Q: A glutamine sits on a helix of the target, a putative acetyltransferase from Bradyrhizobium, with arginines on either side and a strand nearby. What does a 70-residue minibinder need at this site?

Target: MVEIVPITAAHIESFHRTLDCVARERRYLSFVQAPPLDKTRAFILNNIHEGYPQFVALSAGEVVGWCDVTPKSGPIDARIGVLGMGLLPQFRHQGLGRRLMDAALEAARVAGFSRVELNVYRGNTNAIRLYQRAGFLLKAVQPREAGDDGFDRTLLVMALALDASR

Starting binder: MRVLLELDGVKLLYDSDTDKFIAEKDGKKEVPVIKNDDGTVTFEFVGYRIIMEKEEDDKDYWFLVKIEKL

Modelled complex:
Amino acid sequence: MVEIVPITAAHIESFHRTLDCVARERRYLSFVQAPPLDKTRAFILNNIHEGYPQFVALSAGEVVGWCDVTPKSGPIDARIGVLGMGLLPQFRHQGLGRRLMDAALEAARVAGFSRVELNVYRGNTNAIRLYQRAGFLLKAVQPREAGDDGFDRTLLVMALALDASR
Amino acid sequence: MRVLLELDGVKLLYDSDTDKFIAEKDGKKEVPVIKNDDGTVTFEFVGYRIIMEKEEDDKDYWFLVKIEKL
Repeated sequence: MVEIVPITAAHIESFHRTLDCVARERRYLSFVQAPPLDKTRAFILNNIHEGYPQFVALSAGEVVGWCDVTPKSGPIDARIGVLGMGLLPQFRHQGLGRRLMDAALEAARVAGFSRVELNVYRGNTNAIRLYQRAGFLLKAVQPREAGDDGFDRTLLVMALALDASR
Repeated sequence: MRVLLELDGVKLLYDSDTDKFIAEKDGKKEVPVIKNDDGTVTFEFVGYRIIMEKEEDDKDYWFLVKIEKL
């Protein structure tokens, strides 16, 4: 059974291992390995302190996926959130991504975010479909220098208005 | 009608009652599409070439297949 819960400090090491695994696939995240554990712990604890949505999927007590919404960087626009999410490979394509995202988006609405944005590589067609089904709209296409591994890393920016009817 | 994407302040909508794609900014204008043999559609929209495929389970929904800057 997979449970979806808000992250707590007790989940941080398991989250870090899962983040590292997804990062090392070099397909979903902009970094190629998780930051050091102490940096990851500080990030999670700060977000808990600030009340930003952070959810994890647990299987047998281990983090197998996550979804978070944190404020977009910039001078004063704390009402725009940026969504980050990931799943371990064996937990993909089972509806968990949608369950995680729905929990995080509901909490983002409660927290007062009016809009959520995300970045996704154009080569991630399944993720793009997930976001489109959830109501995210393509807002920008940002060119990226091609790598030689054949994976399309052109960056798509997608957004969802939390105040609007869908 | 459903909004499918928004680029450069222009919304792209699909109207399942008329089977038409509509560009909306300060008014509505039909977007001509090429219907491909595989059931996808191709069109140009605000400086991009876009290919979309229809969602099997939702008559109002199209998935982005490809987008290229012209």

A: All structures and binding outcomes here are predicted by computation, not measured in a laboratory. Each trial is compared with the best design so far, called the reference. Residues numbered up to 70 are the binder's, and those above 100 are the target's.

Q: L64 makes a backbone hydrogen bond to that glutamine, Q132, and E68 grazes R122. Does L64A with E68D make the binder stickier?

A: No, it is predicted to be far less sticky. No reliable binding pose emerges. Losing leucine's bulk may matter, but the two edits cannot be separated.

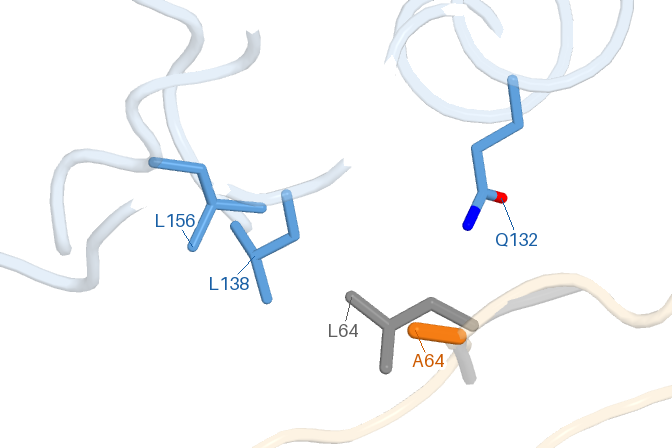
L64A is shown near target Q132, L138 and L156, with the old side chain gray, the new one orange and target residues blue. Each close-up shows one of several predicted models, with close polar atoms joined by dashes; the description keeps to bonds found in a majority of the models.

Q: L5 rests on L138, and F63 on R129, Q132 and R133. I67 touches V141 and makes a backbone hydrogen bond to R122. Can I order L5K, F63L and I67A together without losing binding?

A: No, predicted binding drops sharply, and the binder's placement is uncertain. Weakening several hydrophobic contacts at once is a plausible cause.

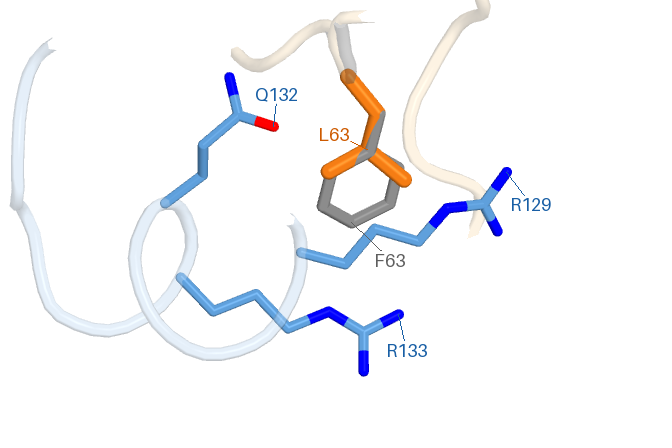
F63L is shown by target R129, Q132 and R133, with the variant laid onto the earlier design's pose.

Q: Would F63E alone, replacing the ring against R129, Q132 and R133, hurt binding?

A: Yes, it is predicted to hurt, leaving no dependable pose. Glutamate might seem a good partner for arginines, but their long carbon stems also offer nonpolar surface, which this position probably uses.

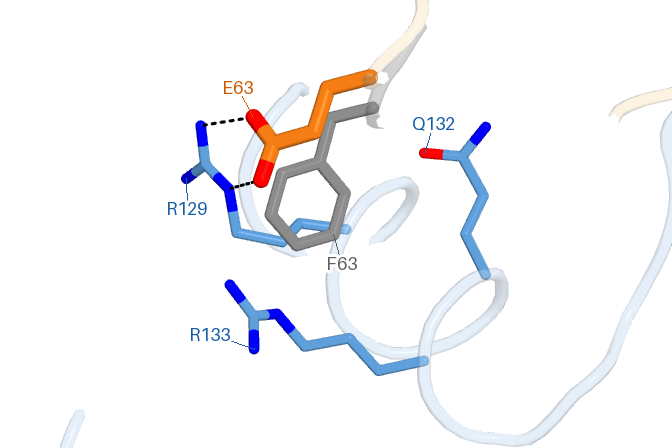
F63E is shown with target R129, Q132 and R133.

Q: F63 and L64 meet the helix at Q132, while I67 meets R122 and V141. Is combining F63Q, L64Q and I67V favorable or unfavorable?

A: Strongly unfavorable in the prediction, with no clear bound arrangement. Polar glutamines and a shorter valine may leave too little hydrophobic surface on this binder strand.

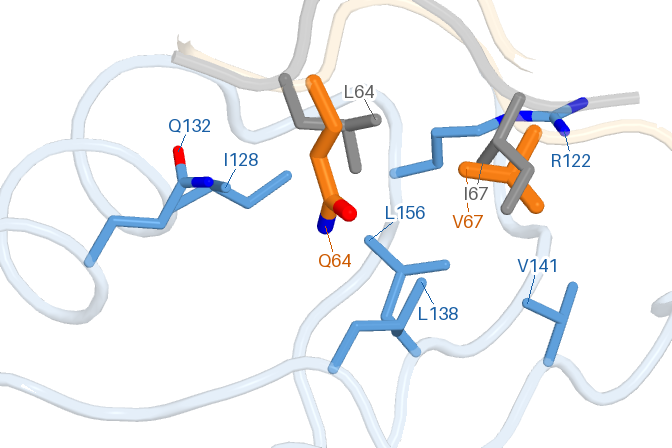
I67V and L64Q are shown among target R122, Q132, L138 and V141.

Q: L7 lies against L138 and K139, and E55 forms a salt bridge with R133. Judge L7G with E55F: does binding drop?

A: Yes, computed binding drops steeply, and the pose is unresolved. Glycine has no side chain to pack and phenylalanine has no charge to pair, so either could be responsible.

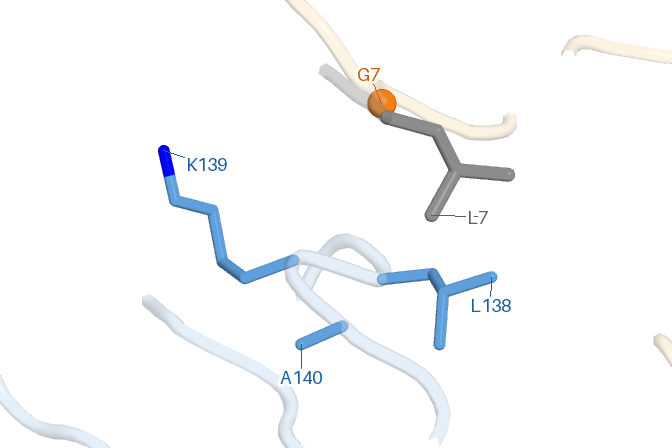
L7G is shown beside target L138, K139 and A140.

Q: E55 pairs with R133, while K66 has no consistent target contact. Does E55D with K66D make the binder stickier?

A: Yes, it is predicted to be much stickier, and both edits enter the reference. D55 keeps the bridge to R133, and D66 gains one to R122. Replacing a positive charge with a negative one near arginine is a likely benefit, though the shorter acid at 55 may also contribute.

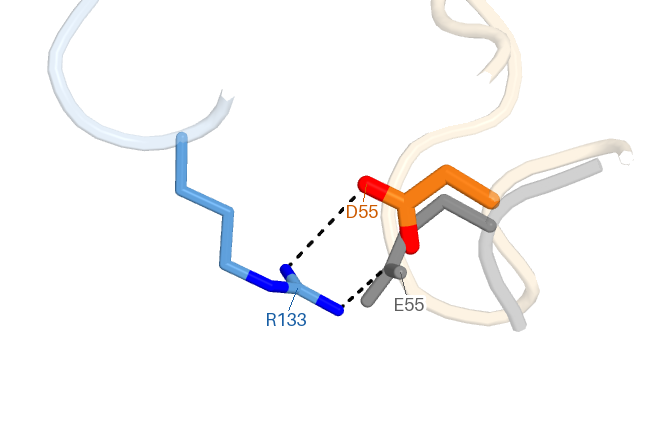
E55D is shown with target R133.

Q: E6 hydrogen-bonds to L138 backbone to backbone and forms a salt bridge with K139. F63 and L64 still meet the helix at Q132. Can I safely order E6K, F63Y and L64H together?

A: No, expect a large loss of binding. There is no trustworthy pose to inspect, but K6 could repel K139, and the other edits add polarity to hydrophobic positions.

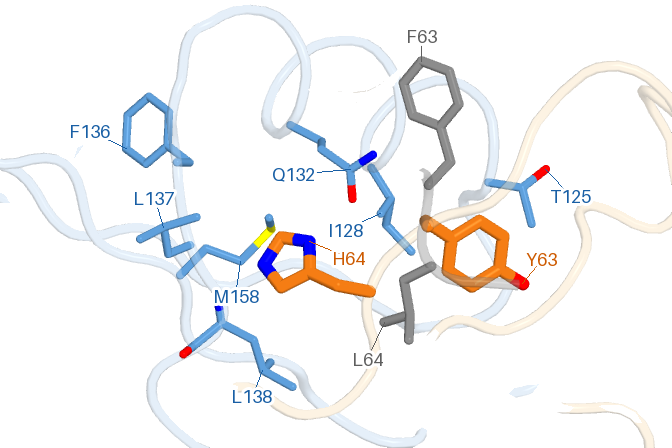
L64H and F63Y are shown near target I128, Q132, F136 and L138.

Q: L4 brushes L137, L64 bonds to Q132 through its backbone, and D66 pairs with R122. Would L4F, L64Y and D66Q hurt?

A: Yes, they are predicted to hurt badly. F4 only skims L137 and L138. Y64 keeps the backbone bond and settles against I128, Q132 and L138, while Y61 and W62 gain hydrogen bonds to Q132. However, Q66 loses the salt bridge and I67 leaves V141, losses that may outweigh the added contacts.

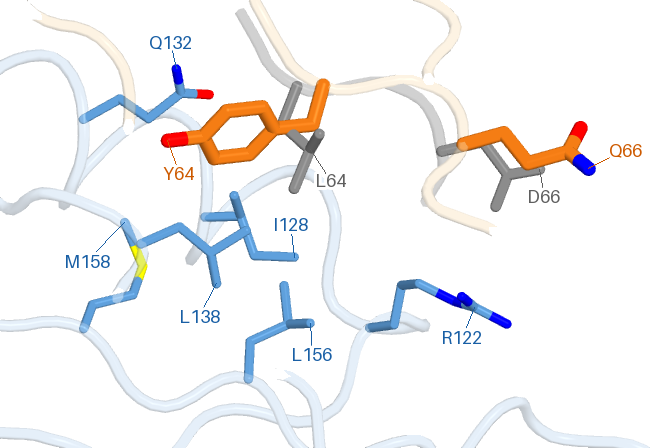
L64Y and D66Q are shown with target R122, I128, Q132 and L138.

Q: D55 and D66 pair with R133 and R122, and L64 bonds to Q132. State whether D55F, L64Y and D66L together are favorable.

A: They are computed to be very unfavorable. F55 lies on R129 and R133, and Y64 on I128, Q132 and L138, while L66 hardly reaches R122. Y61 gains contact with R133 as F63 loses it, and W62 bonds to Q132. The new packing seems a poor substitute for the lost salt bridges.

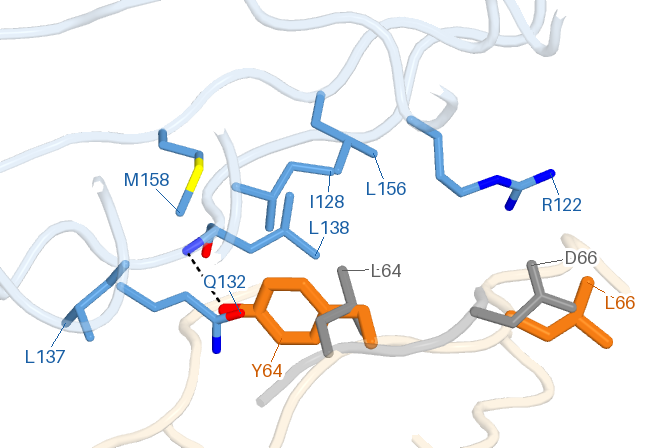
L64Y and D66L are shown with target R122, I128, Q132 and L138.

Q: I67 sits against V141, with its backbone bonded to R122. Judge I67R: does binding drop?

A: Yes, predicted binding falls a long way, with no settled pose. A long, positive side chain probably suits neither the nonpolar V141 nor the like-charged R122.

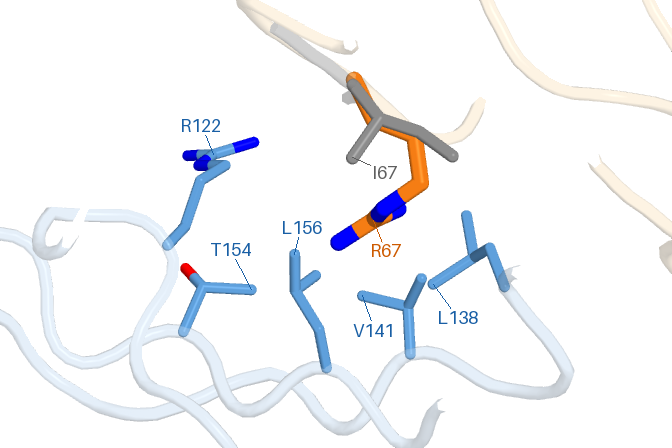
I67R is shown near target R122, L138, V141 and L156.

Q: F63 covers R129, Q132 and R133. Does F63L on its own make the binder stickier?

A: Yes, stickier by prediction, and this becomes the reference. L63 touches Q132 and R133 but not R129, and Y61 gains a hydrogen bond to the Q132 backbone. Leucine may preserve nonpolar packing while letting its neighbors adjust. The same edit was in an earlier losing combination, so a group's result need not apply to each member.

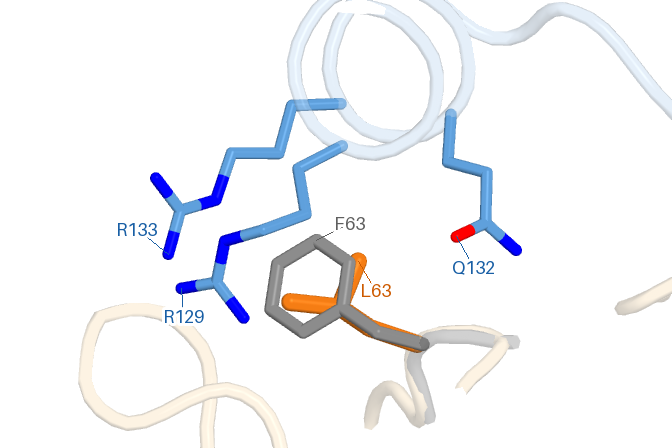
F63L is shown against target R129, Q132 and R133.

Q: V3 contacts L137, E53 forms a salt bridge with R129, and L64 bonds to Q132. Can I order V3L, E53K and L64E without worrying about binding?

A: No, binding is expected to fall heavily, and no convincing pose appears. K53 could repel R129, and E64 may put a charge beside hydrophobic target residues.

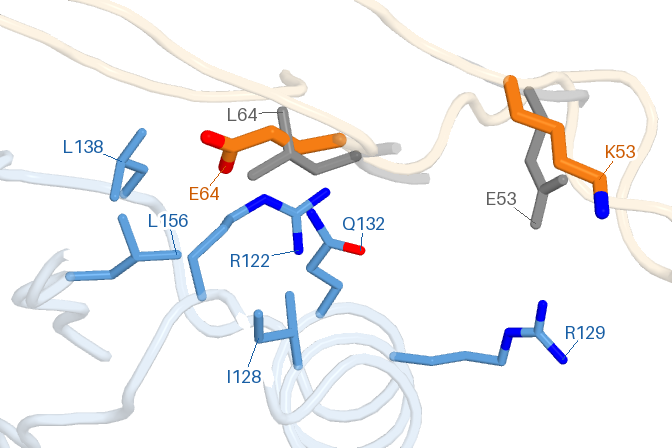
L64E and E53K are shown with target I128, R129, Q132 and L138.

Q: In this reference L5 touches L138, D57 forms a salt bridge with R133, and L64 bonds to Q132. Would L5I, D57L and L64V hurt?

A: Yes, modelled binding weakens. I5 still touches L138, V64 keeps the backbone bond and leans on Q132, and L57 lies against R133. The lost charge pair is a possible cause, although no edit is isolated.

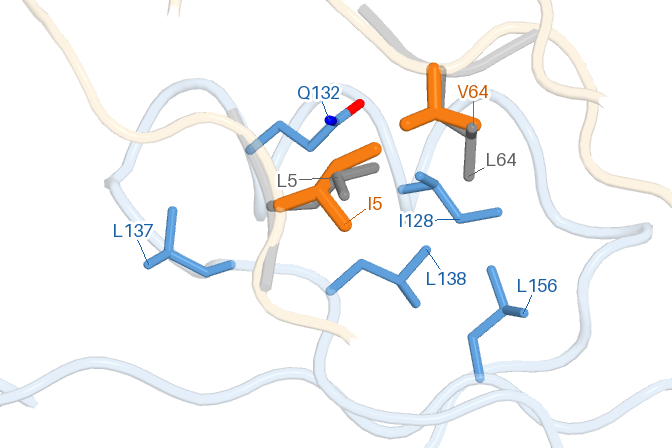
L64V and L5I are shown near target I128, Q132, L137 and L138.

Q: L4 only brushes L137, and D55 pairs with R133. Is L4K with D55E favorable or unfavorable?

A: The prediction is strongly unfavorable. Yet K4 still brushes L137 and E55 still pairs with R133, so the contacts do not explain the loss.

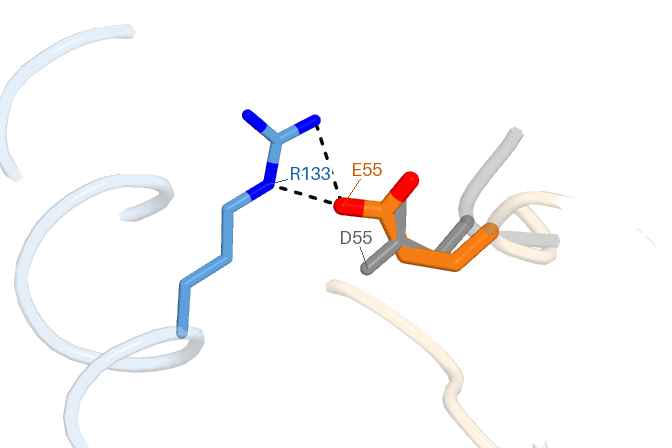
D55E is shown beside target R133.

Q: V3 touches L137, Y61 rests on Q132 and bonds to its backbone, and L63 touches Q132 and R133. Judge V3I, Y61L and L63F together: does binding drop?

A: No, predicted binding climbs, and all three edits join the reference. I3 stays on L137, L61 contacts Q132 and R133, F63 extends the packing to R129 again, and W62 gains a backbone hydrogen bond to Q132. The better residue at 63 may depend on its neighbor at 61, or the other edits may simply outweigh the return to phenylalanine.

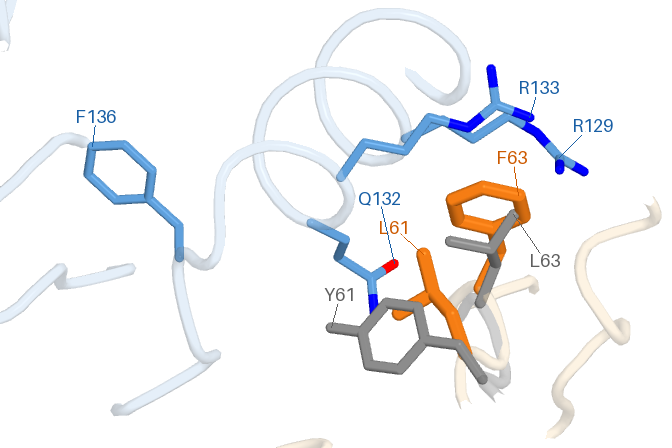
L63F and Y61L are shown with target R129, Q132, R133 and F136.

Q: L7 contacts L138 and K139, D57 now just grazes R133, and L61 lies on Q132 and R133. Do L7A, D57Y and L61S make the binder stickier?

A: No, it is predicted to be much less sticky, with no reliable placement. Shrinking both leucines probably removes packing from the target's strand and helix together.

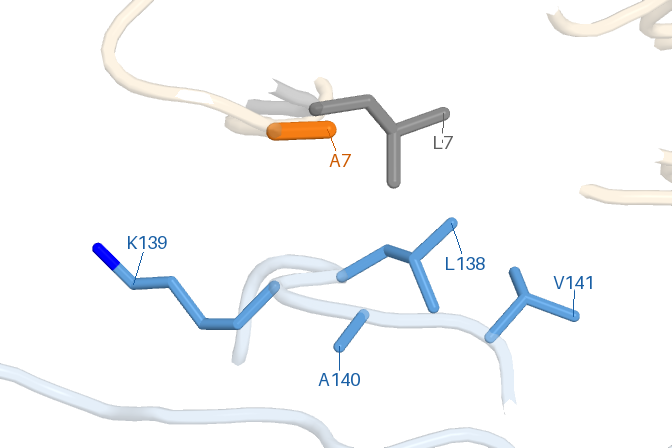
L7A is shown near target L138, K139, A140 and V141.

Q: Which design is best overall?

A: The one that differs from the start by V3I, E55D, Y61L and K66D. It is predicted to bind far better than the start, and its interface is modelled with confidence.

Its sequence: MRILLELDGVKLLYDSDTDKFIAEKDGKKEVPVIKNDDGTVTFEFVGYRIIMEKDEDDKDLWFLVDIEKL

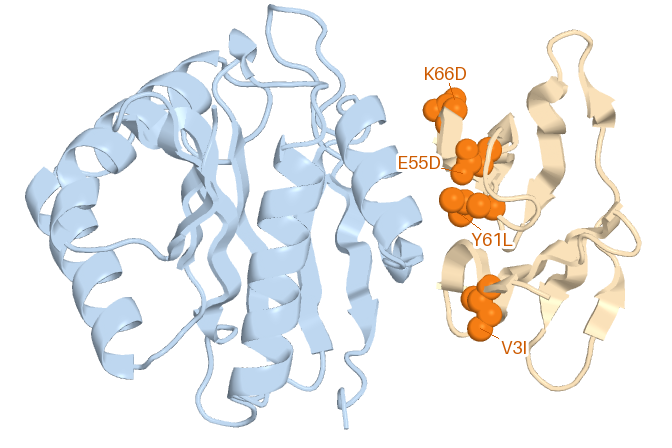
The whole final complex is shown with the target pale blue, the binder pale orange and side chains that differ from the start as orange spheres.

Q: What does this target want from a binder?

A: The predictions favor hydrophobic packing bordered by acids. Along the target strand, binder I3, L5 and L7 cover L137 through K139, while Y48 and I67 meet V141. On the helix, the favored design has leucine at 61 and phenylalanine at 63, where leucine also serves alongside Y61. Backbone hydrogen bonds tie E6 to L138, W62 and L64 to Q132, and I67 to R122.

The acids E6, E53, D55 and D66 pair with target K139, R129, R133 and R122, respectively. The predictions disfavor removing or reversing those charges, shrinking L7 or replacing L64, though that evidence comes from combined edits. Single edits give the clearest warnings: avoid glutamate at 63 and arginine at 67, where nonpolar side chains are favored.